Nanobody design against the PqqA binding protein

The target is the PqqA binding protein from Pseudomonadota: MGPDVIPTFASTHRLQWEEAQDCHVILYPEGMVKLNPTSAEILQQCDGEKDVKTIIEDLQKKYSGADLEEDILKFLEVAHGNGWIRTK

The starting nanobody, numbered sequentially along the chain like the target, is: EVQLLESGGGEVQPGGSLRLSCAASGFTFRIAVMSWYRQAPGKQREWVSTIYFLSITEYAESVKGRFTISRDNAKNTLYLQMSSLRAEDTAVYYCARGDLFVDAPDWREDDLVWGQGTLVTVKP

Folding the sequences together gives this model.
Amino acid sequence: MGPDVIPTFASTHRLQWEEAQDCHVILYPEGMVKLNPTSAEILQQCDGEKDVKTIIEDLQKKYSGADLEEDILKFLEVAHGNGWIRTK
Amino acid sequence: EVQLLESGGGEVQPGGSLRLSCAASGFTFRIAVMSWYRQAPGKQREWVSTIYFLSITEYAESVKGRFTISRDNAKNTLYLQMSSLRAEDTAVYYCARGDLFVDAPDWREDDLVWGQGTLVTVKP
């Protein structure tokens, strides 16, 4: 997945905050996935506006400049392979 | 093939320390959610600690302040540093890989990848 790619959620998937569970979830036609805190942090960046380079930069700023590029790329590849996100 | 191999178990006196290791292969370790579980004789397997991607850690109340979970991504190795050991810590300790996305309370044990275990014995 290239640095200029812009990830967004597939039309069948939606990220949502669940007040009752105090967490983010992914909603899709067959059900719901309760996300762990790390996955929620990264998937919140997939807004259809930020490219991958910007997502990595924003997360690295939040986590005090940690070198996360390879890790975030691998995460996004898995989410894309699952059909949760799509690219423009 | 995904593989997890624990080591570092042994006999120790009360108040002693041990460091367990879990060598991982066959998957992208650096983004994995990794956990330690333990099973004492005649008891159900219980959760000990989890380390998430982005260095977030959680501990069972019974081990908090005594055990430290950590990882070395360059060596594909998960660690559990145990200190102030007590007789009730005697158990087989298991390394496990959890789901990348799903919150740990929602994990199904059948969906986890498990190591073979390493025995820790704290003498009475």

All structures and binding effects described here are computed, and none has been measured.

Step 1 makes the binder swaps L54->F + P105->K and scores above the starting design. In CDR2, L54 rests against target T38, Y63 and L68, and the larger phenyl ring keeps these partners while reaching target I42. Position 105 in CDR3 has no steady contact as either residue. Fuller coverage of a hydrophobic patch is the likely explanation, although the swaps are not tested separately. This variant becomes the working design.

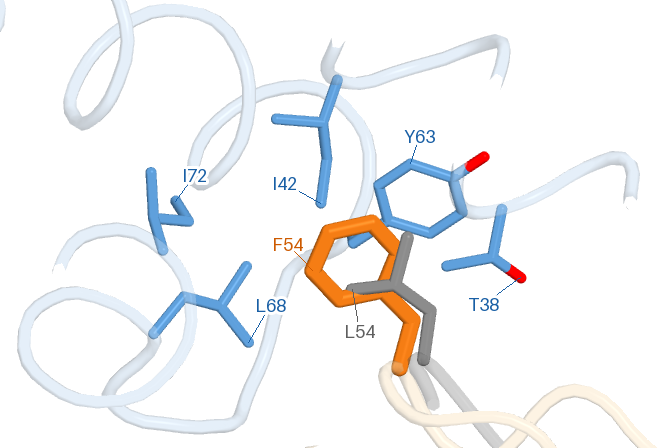
L54->F beside target T38, I42, Y63, L68 and I72, with the old side chain gray, the new one orange and target residues blue. Throughout, dashed lines are the polar contacts of just the one model drawn; the text follows the consensus of the predictions, so the two can differ.

Step 2 tries T28->Q + F101->L, and the predicted effect is negative. Position 28 in CDR1 touches target K74 either way. In CDR3, L101 keeps the ring's contacts with target F75, V78 and W84 but loses A79. It gains a backbone hydrogen bond to target S39 as binder L100 loses its own. Leucine may fill this nonpolar site less completely, and neither swap is kept.

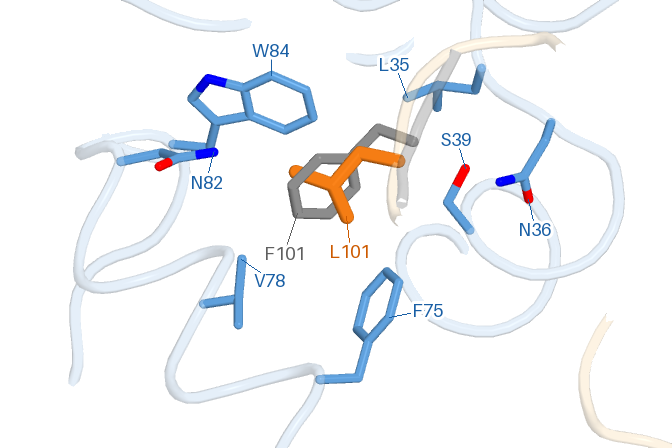
F101->L among target N36, S39, F75, V78 and W84.

Step 3, T28->D + F53->M, gives a predicted gain. Where threonine simply touches target K74, aspartate forms a salt bridge with it. M53 in CDR2 retains the contacts with target T38, I42 and F75, adding D71 and a backbone hydrogen bond to T38, while binder F54 now reaches target I72. Both the charge pairing and the more flexible side chain could contribute. The working design takes on both swaps.

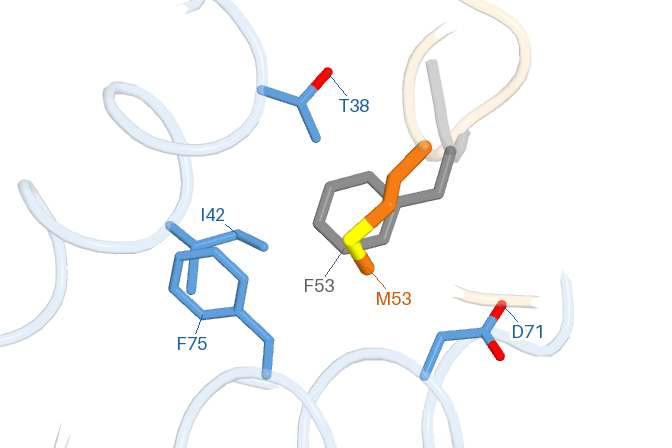
F53->M with target T38, I42, D71 and F75.

With F54->L + V102->L, step 4 scores far below the working design. Leucine at 54 gives up target I42 and I72. In CDR3, L102 turns a marginal contact into packing against target K34 and a backbone hydrogen bond to N36, but binder Y52 loses target P37 and binder D106 loses target K34. The new contacts apparently cannot repay these losses, and the pair is dropped.

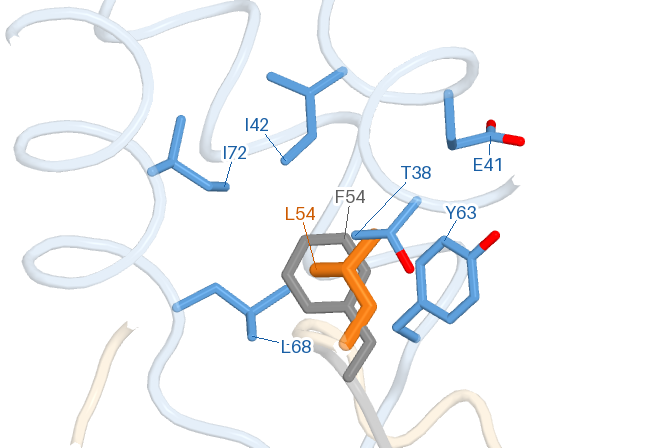
F54->L beside target T38, I42, Y63, L68 and I72.

Step 5 introduces Y52->S + D103->F and yields a much poorer predicted binder. Y52 in CDR2 lies against target N36 and P37, whereas the small serine only grazes T38. In CDR3, F103 meets target C23, L35, N36 and P37 but forfeits aspartate's main-chain hydrogen bond with K34, from which binder D106 also separates. Either swap could be responsible, and neither is retained.

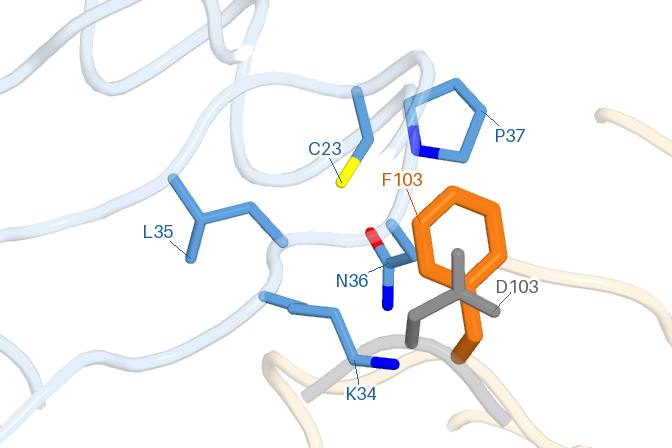
D103->F with target C23, K34, L35, N36 and P37.

In step 6, M53->F + F54->G brings a large predicted loss. Phenylalanine at 53 touches the same target residues as methionine but lacks the backbone hydrogen bond to T38. Glycine has no side chain, so position 54 loses its whole hold on target T38, I42, Y63, L68 and I72. A ring at 53 seems unable to replace one at 54, and the working design stands.

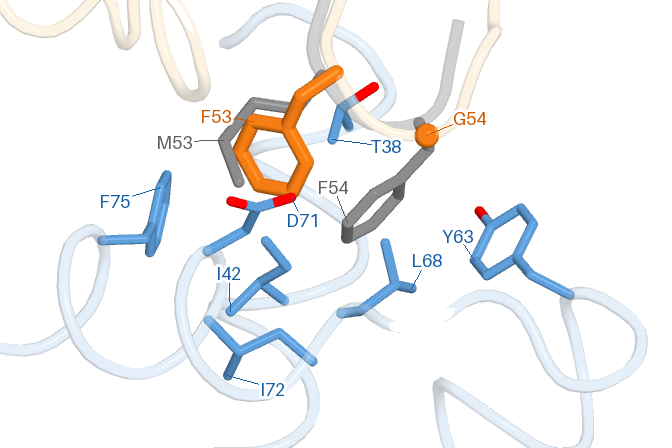
M53->F + F54->G among target T38, I42, Y63, L68, I72 and F75.

Step 7, F54->I + F101->Y, is far inferior by the score. Isoleucine is hydrophobic but, like leucine, misses target I42 and I72. Y101 stays against target F75, V78 and W84, adds L35, and hydrogen bonds to the backbone of A79 instead of packing against that residue. Elsewhere, binder I31 loses target D71 and binder M53 loses target I42. The thinner packing may outweigh the new bond, and both swaps are discarded.

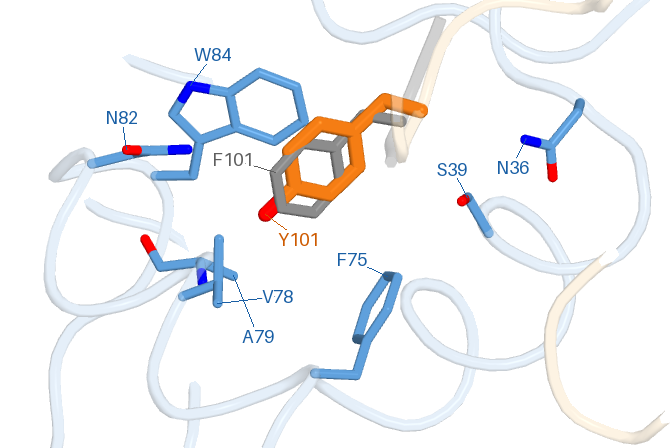
F101->Y with target N36, F75, V78, A79 and W84.

Step 8 combines R30->N + M53->H and scores below the working design. In CDR1, the short, neutral asparagine cannot keep arginine's salt bridge with target D71. Histidine hydrogen bonds to target T38 and still touches F75, but loses I42 and D71, while binder F54 slips off target I72. A polar ring may fit poorly here, though the lost charge pair could also matter. The pair is set aside.

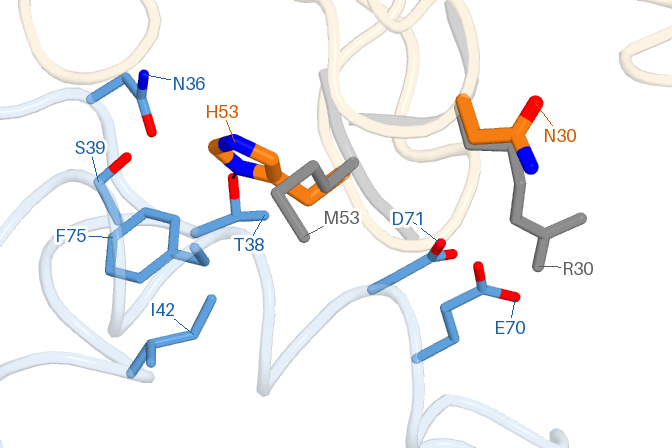
R30->N + M53->H near target T38, I42, E70, D71 and F75.

For step 9, M53->G + V102->T leaves the score about level. Glycine preserves the backbone hydrogen bond to target T38 while shedding all of methionine's packing. T102 gains a backbone hydrogen bond to target N36, binder F101 gains one to target S39, and binder I56 meets target P37, although binder D103 loses its main-chain bond with target K34. These changes may offset one another, and the working design is unchanged.

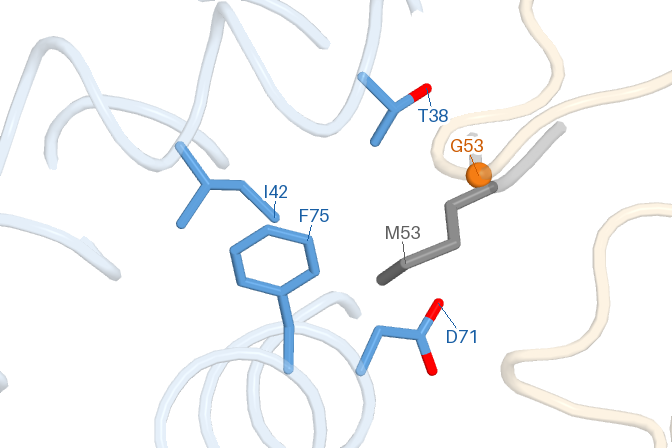
M53->G beside target T38, I42, D71 and F75.

Step 10 makes Y52->N + D103->Y, with a negative predicted effect. N52 trades tyrosine's contacts with target N36 and P37 for a hydrogen bond to T38. Y103 now lies against target N36 and P37 but lacks the main-chain bond with K34, and binder F54 loses target I72. As in step 5, a ring at 103 may displace the loop, but position 52 again changes with it. Neither swap is adopted.

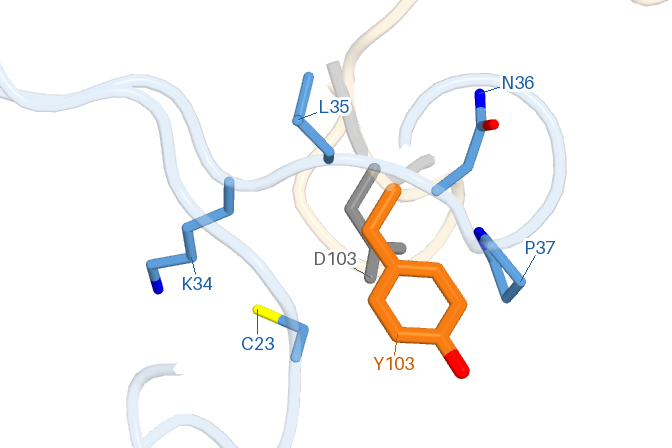
D103->Y with target C23, K34, L35, N36 and P37.

Step 11, R30->N + D103->G, produces a better predicted binder. N30 gives up the salt bridge with target D71, and G103 loses aspartate's packing against target K34 while keeping the main-chain hydrogen bond. Nothing is gained in the contacts, so they do not explain the result, though glycine might let the loop sit with less strain. Both swaps enter the working design, suggesting that the R30 salt bridge is dispensable.

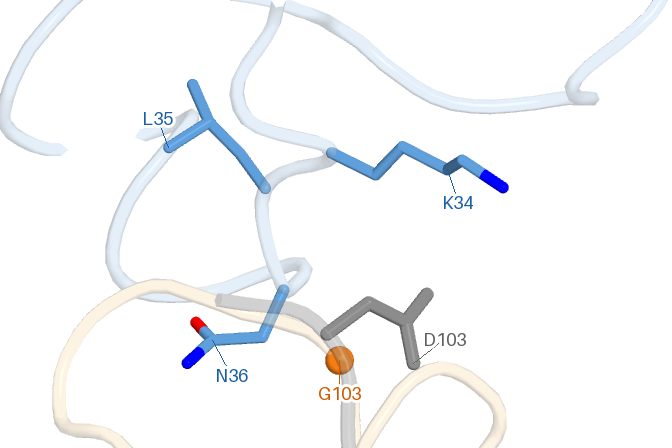
D103->G alongside target K34, L35 and N36.

In step 12, D28->T + F54->L is inferior by the score. Both positions return to their starting residues. Threonine still touches target K74 but cannot pair with its charge, and leucine again falls short of target I42 and I72. The result agrees with steps 1 and 3 without showing which position matters more. Binder D28 and F54 stay.

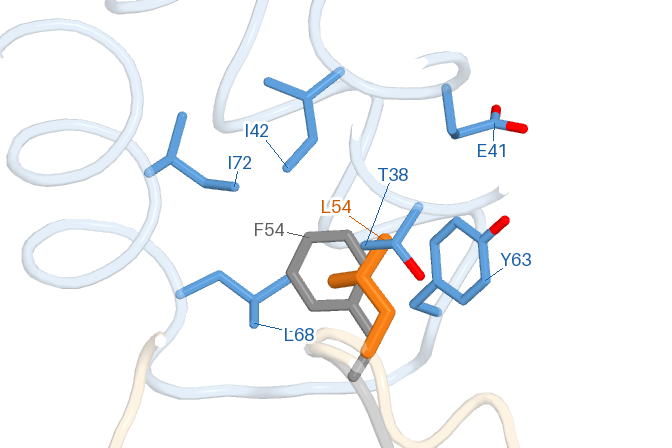
F54->L among target T38, E41, I42, Y63, L68 and I72.

Step 13 tries M53->N + F101->W, and the predicted loss is large. The variant cannot be placed reliably on the target, so there are no new contacts to compare. Tryptophan may be too bulky for the site that binder F101 occupies among target F75, V78, A79 and W84, or asparagine may sit poorly near target I42 and F75. Both ideas are conjecture, and the swaps are dropped.

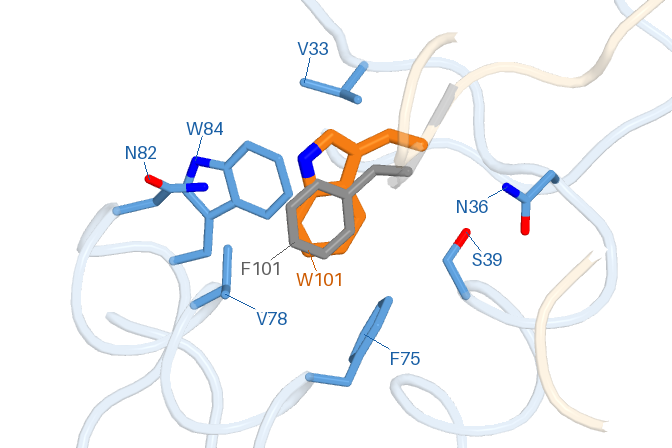
F101->W with target N36, S39, F75, V78 and W84.

With I31->Y + L100->T, step 14 scores far below the working design. In CDR1, tyrosine keeps isoleucine's contact with target K74 but exchanges D71 for F75. In CDR3, T100 preserves the backbone hydrogen bonds to target N36 and S39 yet loses leucine's contacts with F75 and V78. Threonine is probably too short and polar for that surface, though Y31 may share the cost. Neither is carried forward.

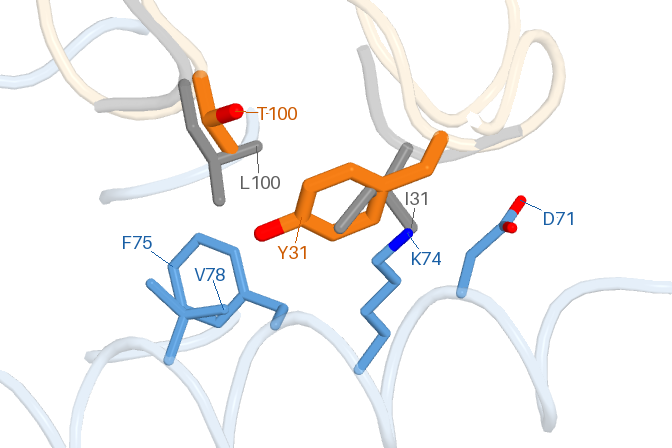
I31->Y + L100->T beside target D71, K74, F75 and V78.

Step 15, F54->I + V102->W, has a strongly negative predicted effect. Isoleucine once more leaves target I42 and I72 out of reach. W102 gains a backbone hydrogen bond to target N36, but its large ring finds no steady packing. Binder F101 also loses target A79, and binder G103 loses its bond with target K34, suggesting that the added bulk shifts CDR3. The working design remains as it is.

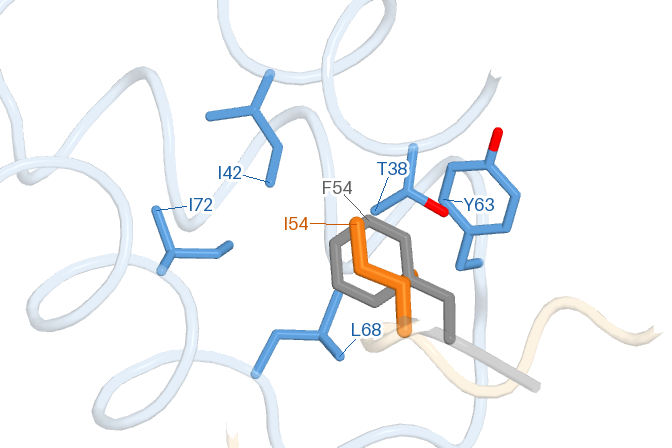
F54->I with target T38, I42, Y63, L68 and I72.

Step 16 pairs V33->N + Y52->L and gives a poorer predicted binder. Binder position 33 in CDR1 only brushes target N36 before and after. L52 retains tyrosine's contacts with target N36 and P37 and adds T38, against which binder M53 stops packing. These modest shifts do not clearly account for the outcome, and the pair is not kept.

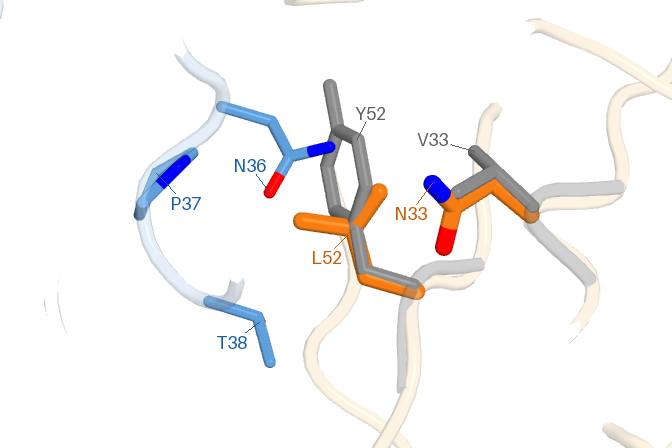
V33->N + Y52->L near target N36, P37 and T38.

In step 17, F54->L + D99->N results in a predicted loss. Leucine lacks the ring's contacts with target I42 and I72, while position 99 in CDR3 remains at the fringe of target N36. Binder F101 picks up target S39, but binder G103 loses its main-chain bond with target K34. Reduced coverage at 54 is again a plausible cause, and both swaps are rejected.

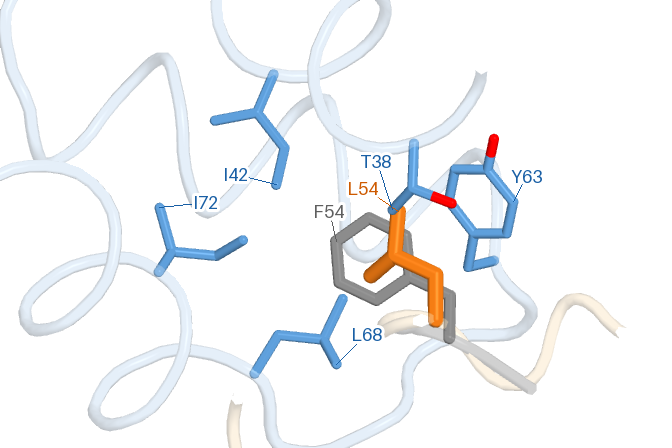
F54->L against target T38, I42, Y63, L68 and I72.

The best design overall is the working design from step 11, carrying T28->D + R30->N + F53->M + L54->F + D103->G + P105->K. It scores far above the start, and its interface is predicted with confidence.

Its sequence is: EVQLLESGGGEVQPGGSLRLSCAASGFDFNIAVMSWYRQAPGKQREWVSTIYMFSITEYAESVKGRFTISRDNAKNTLYLQMSSLRAEDTAVYYCARGDLFVGAKDWREDDLVWGQGTLVTVKP

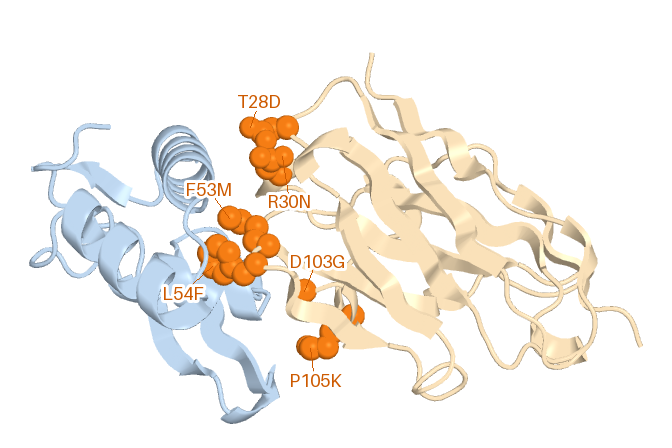
The whole final complex, with the target pale blue, the binder pale orange and side chains that differ from the start as orange spheres.

Against this target, the predictions favor hydrophobic side chains on the helices together with backbone hydrogen bonds along target K34 to S39. Since all swaps come in pairs, preferences at single positions are inferences. The best supported is phenylalanine at binder 54, spanning target T38, I42, Y63, L68 and I72: every variant replacing it with leucine, isoleucine or glycine scores lower. In CDR3, the favored pair is L100 and F101, which cover target F75 and V78, with the ring extending to A79 and W84.

Around that core, the predictions favor an acidic residue at binder 28 facing target K74, isoleucine at 31 against target D71 and K74, and tyrosine at 52 over target N36 and P37. Flexible methionine suits binder 53, although glycine is tolerated alongside T102, and both keep the backbone bond to target T38. Glycine suits binder 103, where the main chain makes the contact with target K34, and binder 30 does not appear to need a charge.

The choices to avoid, by these predictions, are smaller side chains at binder 52, 54 and 100, histidine or asparagine at 53, leucine, tyrosine or tryptophan at 101, and added bulk at 102 or 103. A new hydrogen bond should not be expected to make up for lost hydrophobic packing at binder 54 or 101.